# Reshaping a nanobody against an archaeal MoaD family protein

This site on a MoaD family protein from Candidatus Bathyarchaeota archaeon mixes hydrophobic helix surfaces, an exposed strand edge and charged side chains. A binder must cover the greasy parts while replacing the hydrogen bonds that polar groups lose when water leaves.

Target sequence: MHQNYINGKHINGYSESFQETDIRKFHTNLLEAGLTKLRVKVEYIGHIKEMIRSGREEELEIVEGASLADLLSMLAEKYGEPFRKAVYEPGSSDVKQSFIITVNGYLLNQLSGGVETKLKHGDHVILMSVVSGG

Starting nanobody (VHH): QVQLVESGGGLVQPGGSLRLSCAASGFSFHVNPMYWVRQPPGKGLEWVSGISHKGDTAIYADSVEGRFTIIRDNDKKMVYLQMTSLKTEDTAVYYCAKGGIAVSDAGLVYEGQGTQVTVSS

Modelled complex:
Amino acid sequence: MHQNYINGKHINGYSESFQETDIRKFHTNLLEAGLTKLRVKVEYIGHIKEMIRSGREEELEIVEGASLADLLSMLAEKYGEPFRKAVYEPGSSDVKQSFIITVNGYLLNQLSGGVETKLKHGDHVILMSVVSGG
Amino acid sequence: QVQLVESGGGLVQPGGSLRLSCAASGFSFHVNPMYWVRQPPGKGLEWVSGISHKGDTAIYADSVEGRFTIIRDNDKKMVYLQMTSLKTEDTAVYYCAKGGIAVSDAGLVYEGQGTQVTVSS
């Protein structure tokens, strides 16, 4: 068992009793315990980058077995409503027809599993919002 | 949308046992680590236990190690907390929480109303 005692992080709210670094250690330990992790790169292009106030790209270590849909869901939790508005149809988990996703250069409709496509180590995911004509 | 529904709480005497349950839906349960957190009366949330996405690794707060066991059933999308040798200090509302799939995402999500555990003579 770990040497350090644990303070967790409060979900979607303020907590005076939690320390983020302690939860990160436990979260990391759980993800490392018996896991093969996948390193994926997510690149943001267009209006979505500004909506979520992110840098151009981020590298993530995620659990083996995760799908593109799982990655999108995690990013939606991380960035909140701005991400959801950019990517998904209102009130839905369906990706907007106008939103462009590629995995290693292949468009979403070129992936036989669509959003359920399993990610692999080294995958490069591009999330791109096109400029609205309206 | 993440849904987590806790149950199994109640009133027990010190030294007693309870098993808490958490029914999960609205996300890919099998890829997420899961946690129990609790809120003692008049205090903030504290972390209790966590379990890896496969269920093969579990970690515990020092205050509960050896007395509590976290278990998951990925087929039924359930998380359990088996509590034994309960102490008055274990009195709290217990919440089930979902972790993220990425190492850099330490955020926990909880949605339920929690389940009250009261340990009292």
């Amino acid at each position: 068992m770990h040497q350090n005692y644990i303070n967790g992080k409060h979900i979607n709210g303020y907590s005076e009793s939690f320390q983020e670094t302690d939860i990160r250690k436990f979260h990391t330990n759980l993800l490392e315990a018996g896991l093969t992790k996948l390193r994926v790169k997510v690149e943001y292009i267009g209006h979505i980058k500004e909506m979520i106030r992110s840098g151009r790209e981020e590298e993530l270590e995620i659990v083996e077995g995760a799908s593109l849909a799982d990655l999108l869901s995690m990013l939606a939790e991380k960035y909140g409503e701005p991400f959801r508005k950019a990517v998904y149809e209102p009130g839905s988990s369906d990706v907007k027809q106008s939103f462009i996703i590629t995995v290693n250069g292949y468009l979403l409709n070129q992936l036989s599993g669509g959003v359920e496509t399993k990610l692999k180590h080294g995958d490069h995911v591009i999330l791109m919002s096109v400029v609205s004509g309206g | 949308q993440v849904q987590l529904v806790e149950s199994g709480g109640g009133l027990v005497q010190p030294g007693g046992s309870l098993r808490l349950s958490c029914a999960a839906s609205g996300f890919s349960f099998h890829v997420n680590p899961m946690y129990w957190v609790r809120q003692p009366p008049g205090k903030g949330l504290e972390w209790v236990s966590g379990i890896s996405h496969k269920g093969d690794t579990a970690i515990y707060a020092d205050s509960v190690e050896g007395r509590f066991t976290i278990i998951r059933d990925n087929d039924k999308k359930m998380v359990y907390l088996q509590m034994t040798s309960l102490k008055t200090e274990d009195t709290a509302v217990y919440y089930c929480a979902k972790g993220g799939i990425a190492v850099s995402d330490a955020g926990l999500v909880y949605e339920g109303q929690g389940t009250q555990v009261t340990v009292s003579s």

All structures and outcomes here are computed predictions, untested at the bench. Numbering runs sequentially along each chain, without an antibody scheme. Each round modifies the parent sequence, the best design so far, which changes only when a variant improves on it.

## Round 1: D105Y

Binder D105 touches target M74, makes a backbone hydrogen bond to H27 and lies near E77. The D105Y variant shows improved predicted binding and becomes the parent sequence.

The pose shifts, and tyrosine keeps the bond while lying against target M74, E77 and K78. Removing repulsion between carboxylates and covering more surface probably both help.

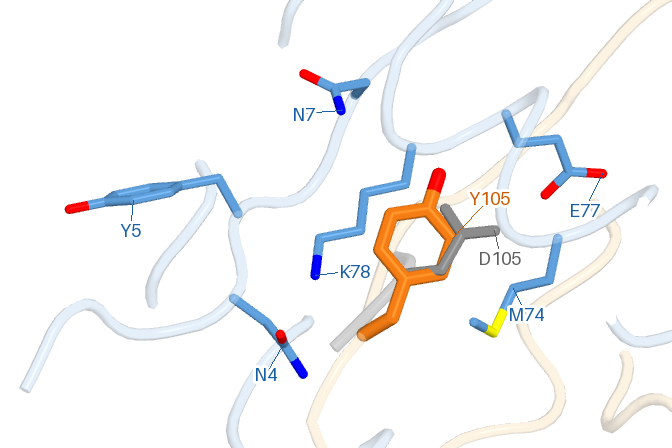
D105Y near target M74, E77 and K78, with the old side chain gray, the new one orange and target residues blue. These views use one predicted model apiece and draw its polar contacts as dashes; a bond that most other predictions lack is treated as absent in the text.

## Round 2: I59L

Binder I59 rests on target F26 and L30. Predicted affinity after I59L stands level with that of the parent sequence. Leucine meets the same residues, suggesting that either isomer suits this hydrophobic patch.

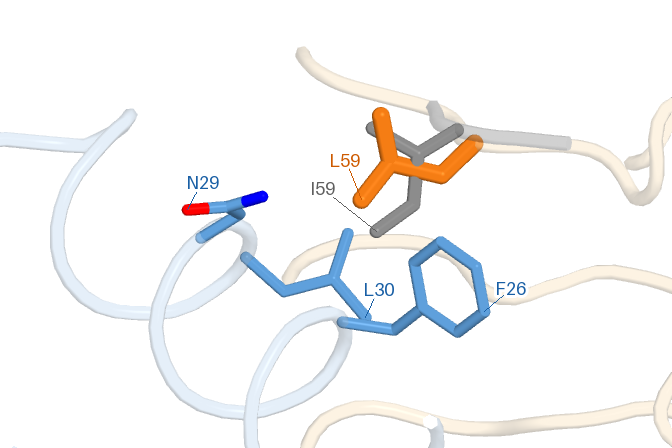
I59L beside target F26, N29 and L30.

## Round 3: H53N/I59L/G100S/A106S

Binder H53 contacts target L35 and V63, I59 meets F26 and L30, G100 grazes H27 and L31, and A106 touches R24 and H27. What follows from these substitutions is a predicted enhancement of binding, and all are carried forward.

Binder N53 keeps target V63, L59 trades F26 for N29, S100 remains in light contact, and S106 adds I23. Binder Y105 also gains a hydrogen bond to the target E77 backbone. No single substitution can take the credit.

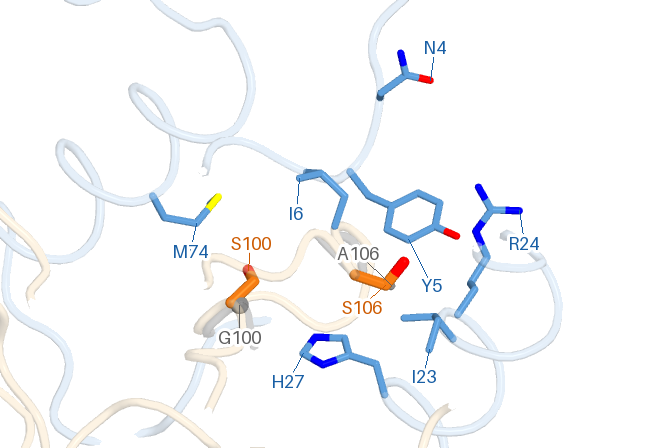
A106S and G100S near target I23, R24, H27 and M74.

## Round 4: Y110P

Binder Y110 leans on target I11. Swap in proline and the design ends up a weaker binder in the model. The I11 contact survives, so the cost may lie in proline's constrained backbone or missing amide hydrogen.

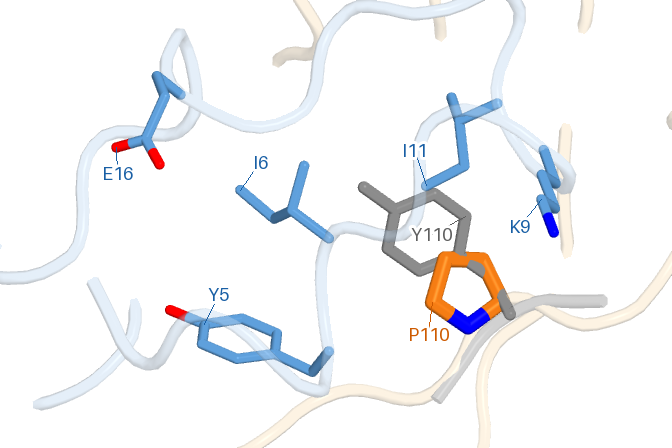
Y110P beside target I6, K9 and I11.

## Round 5: V103H

Binder V103 nestles against target L31, K37 and E61, pairing backbones with E61. The binder bearing V103H is predicted to engage the target far less tightly than the parent sequence does.

Histidine keeps those contacts and adds target E32, but binder Y105 loses target M74 and its bond to E77. The larger polar ring probably disturbs the surrounding loop.

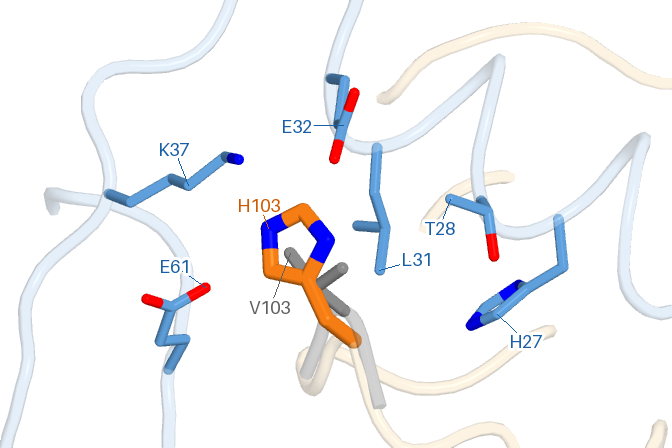
V103H among target L31, E32, K37 and E61.

## Round 6: Y35F/N53T/Y105A/G107A

Binder Y35 hydrogen-bonds to target H27 and touches L30, N53 meets V63, Y105 spans H27, M74, E77 and K78, and G107 has no steady partner. According to the prediction, these substitutions make the binder much worse at holding the target.

The pose shifts. Binder F35 lacks the bonding hydroxyl, T53 moves to target L35, and A105 and A107 merely brush the surface. Losing the tyrosine interactions plausibly hurts, though the effects cannot be separated.

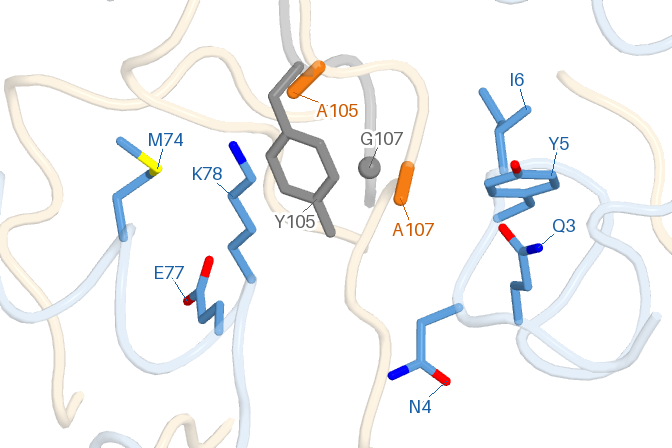
Y105A and G107A near target I6, M74, E77 and K78.

## Round 7: I101F

Binder I101 contacts target I62, V63, D70 and M74, pairing backbones with V63. The I101F variant shows reduced predicted binding. Phenylalanine keeps all of these and adds target A66 and L71, so its contacts do not explain the loss. The ring may be too bulky.

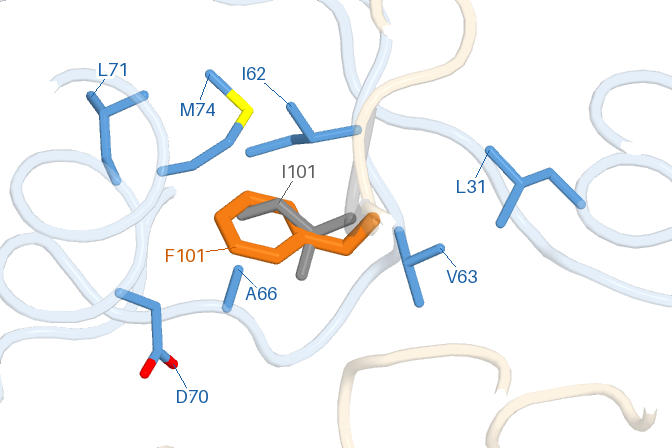
I101F among target I62, V63, A66, D70, L71 and M74.

## Round 8: S100H

Binder S100 skims target H27, L31 and M74. Computed affinity after S100H stands far below that of the parent sequence. Histidine hydrogen-bonds to target H27 and E77, while binder Y105 loses its packing against E77, suggesting competition for space.

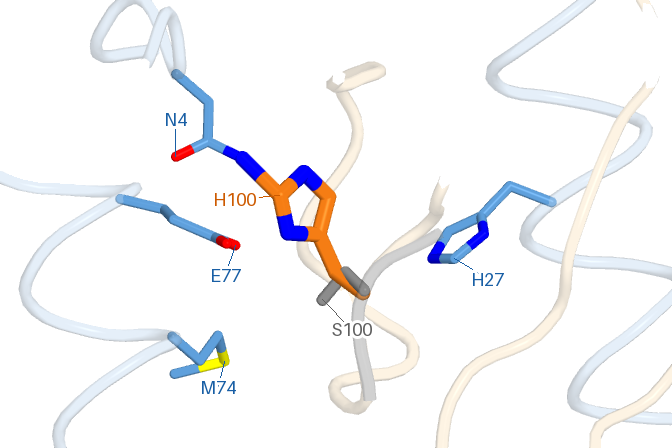
S100H near target H27, M74 and E77.

## Round 9: Y110S

Binder Y110, which touches target I11, becomes serine. What follows for predicted binding is no net effect.

Serine meets target I6 and makes backbone hydrogen bonds with N7 and G8. Taken with the proline result, this suggests that the backbone matters more here than the ring.

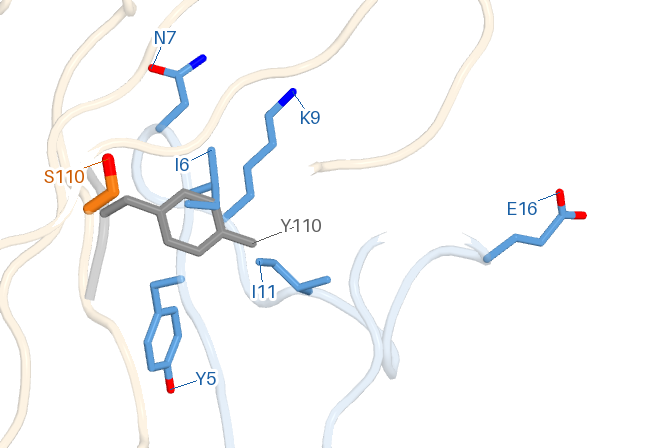
Y110S beside target I6, N7 and I11.

## Round 10: K54R

Binder K54 only grazes target T36. Swap in arginine and the design is expected to bind much like the parent sequence. Arginine keeps the charge and reaches target L35, a contact apparently worth little.

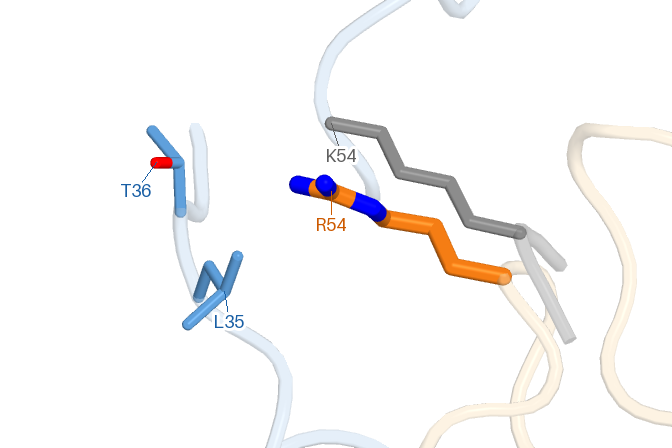
K54R beside target L35 and T36.

## Round 11: V103A

Binder V103 sits against target L31, K37 and E61. With V103A, the modelled binder engages the target less tightly than the parent sequence does.

The backbone bond to target E61 remains, but the side-chain packing disappears. Since histidine also fares poorly, this spot seems to prefer a hydrophobic group of about valine's size.

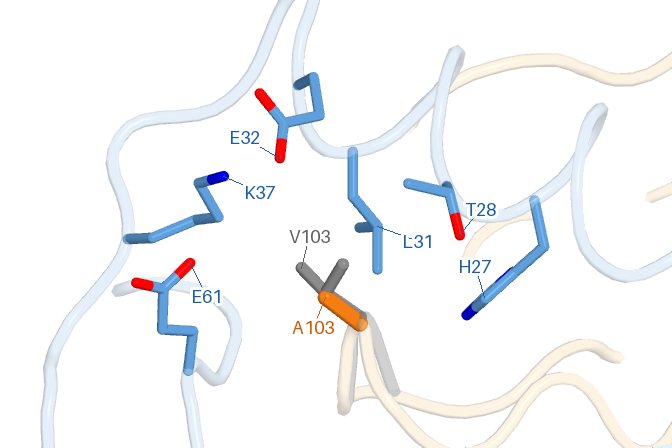
V103A among target L31, K37 and E61.

## Round 12: G50R

Binder G50 lightly touches target L30. According to the prediction, G50R makes the binder far worse at holding the target. No reliable bound arrangement emerges, leaving no contacts to interpret. A long, charged side chain probably cannot fit beside this leucine.

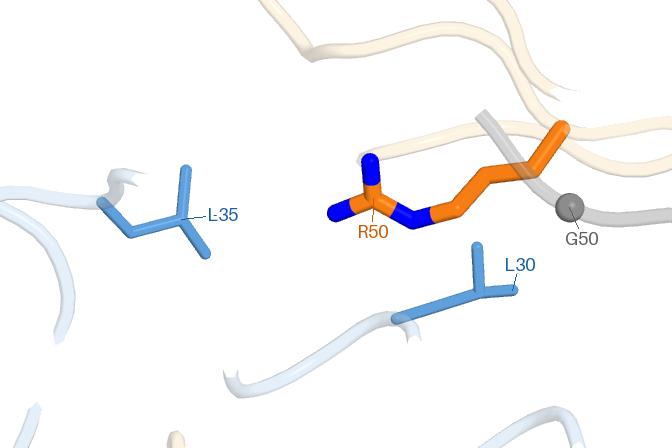
G50R near target L30 and L35.

## Round 13: L108I

Binder L108 contacts target F18 and I23. The L108I variant shows essentially unchanged predicted binding. Isoleucine retains only target I23, suggesting that this position can spare the F18 contact.

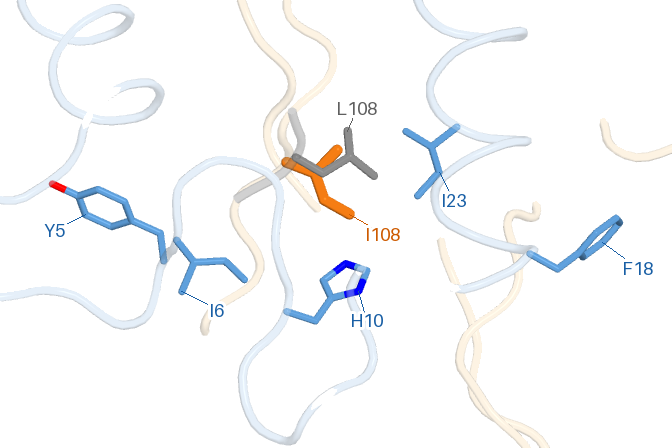
L108I near target I6, F18 and I23.

## Round 14: V31I/I101L/Y105E/S106F

Binder V31 touches target D70, I101 pairs with V63, Y105 covers M74, E77 and K78, and S106 meets I23, R24 and H27. Predicted affinity after these substitutions stands far below that of the parent sequence.

In a shifted pose, binder I31 reaches target V63, G65 and A66, and F106 keeps serine's partners. However, L101 retains only target D70, and E105 has no stable contact. Lost strand pairing and renewed repulsion from target E77 are plausible causes, neither isolated here.

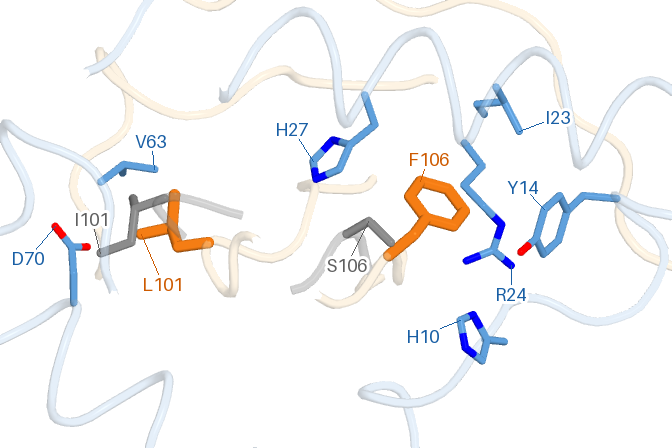
I101L and S106F near target I23, R24, H27, V63 and D70.

## Round 15: V31Y

Binder V31, resting on target D70, becomes tyrosine. What follows is a large predicted impairment of binding.

Tyrosine instead touches target V63 and G65, hydrogen-bonding to the G65 backbone, while binder L59 loses target N29. These changes do not readily explain so large a drop.

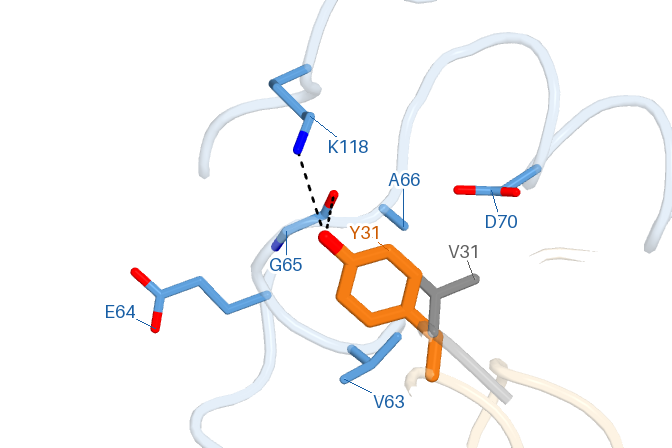
V31Y beside target V63, G65 and D70.

## Round 16: S28R/Y35L/G50I/K54L

Binder S28 and Y35 hydrogen-bond to target D70 and H27 respectively, while G50 and K54 graze L30 and T36. Swap in all four substitutions and the design ends up a much weaker binder in the model.

Binder R28 forms salt bridges with target D70 and E116, and I50 presses on L30. But the pose shifts, binder L35 and L54 lack steady contacts, and binder L59 leaves target L30. Disruption along that helix may outweigh the salt bridges.

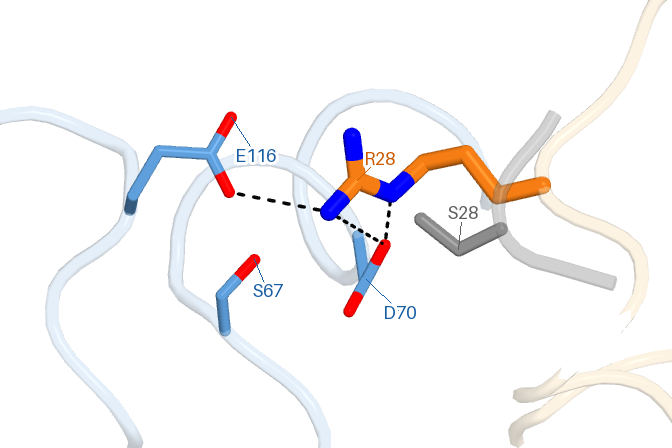
S28R near target S67, D70 and E116.

## Round 17: N32H

Binder N32 has no lasting target contact. The binder bearing N32H is predicted to engage the target more tightly than the parent sequence does, and replaces it.

Histidine just brushes target D70, and binder V31 gains a contact with target G65. Such sparse changes leave the cause uncertain, though histidine may help position the loop.

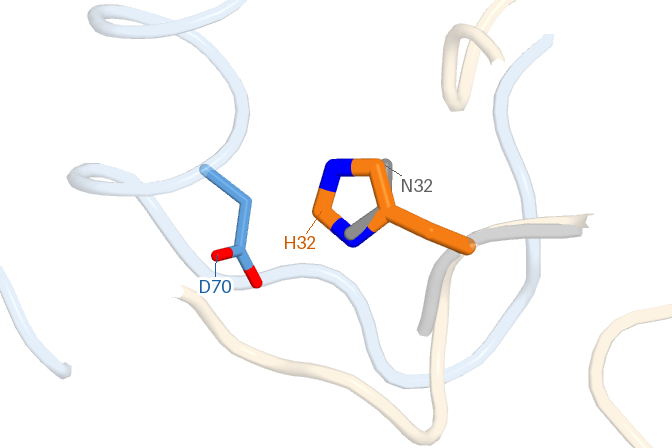
N32H beside target D70.

## Round 18: S106H

Binder S106 contacts target I23, R24 and H27. According to the prediction, S106H makes the binder no better or worse at holding the target. Histidine gains a hydrogen bond to target T28 but loses I23, perhaps an even trade.

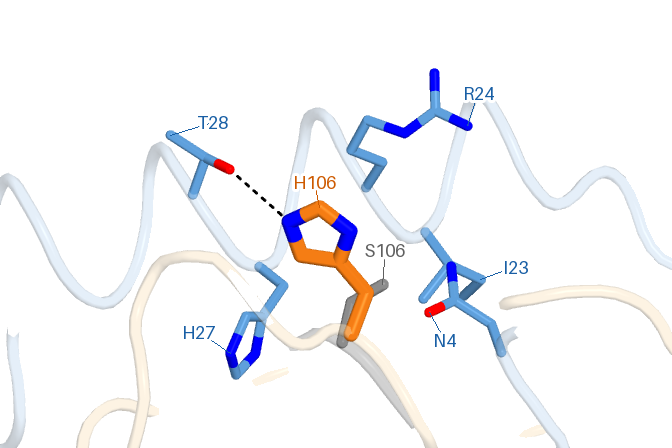
S106H among target I23, R24, H27 and T28.

## The final design: N32H/H53N/I59L/G100S/D105Y/A106S

The best design comes from round 17. It is predicted to bind far better than the start, with moderate confidence in its interface.

Final sequence: QVQLVESGGGLVQPGGSLRLSCAASGFSFHVHPMYWVRQPPGKGLEWVSGISNKGDTALYADSVEGRFTIIRDNDKKMVYLQMTSLKTEDTAVYYCAKGSIAVSYSGLVYEGQGTQVTVSS

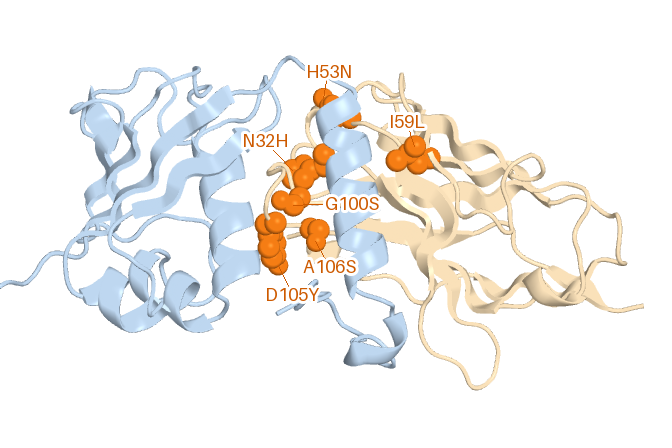
The final complex, with the target pale blue, the binder pale orange and side chains that differ from the start as orange spheres.

## What this target wants from a binder

The predictions favor an interface centred on the binder's third hypervariable loop. Compact, branched I101 and V103 pair backbones with target V63 and E61 while covering nearby hydrophobic surface. Phenylalanine at 101, and either histidine or alanine at 103, are disfavored. Binder position 105 favors tyrosine over an acid beside target E77, and position 100 favors a small residue.

Around that loop, binder Y35 hydrogen-bonds to target H27, W47 and L59 cover target F26 and L30, and S28 and K98 meet target D70 and E77. The predictions also favor histidine at binder position 32, and tolerate some variation at 54, 59, 106, 108 and 110.

They disfavor tyrosine at binder position 31, arginine at 50, histidine at 100 and proline at 110. On this surface, preserving the fit of existing contacts appears to matter more than adding new ones with a bigger side chain.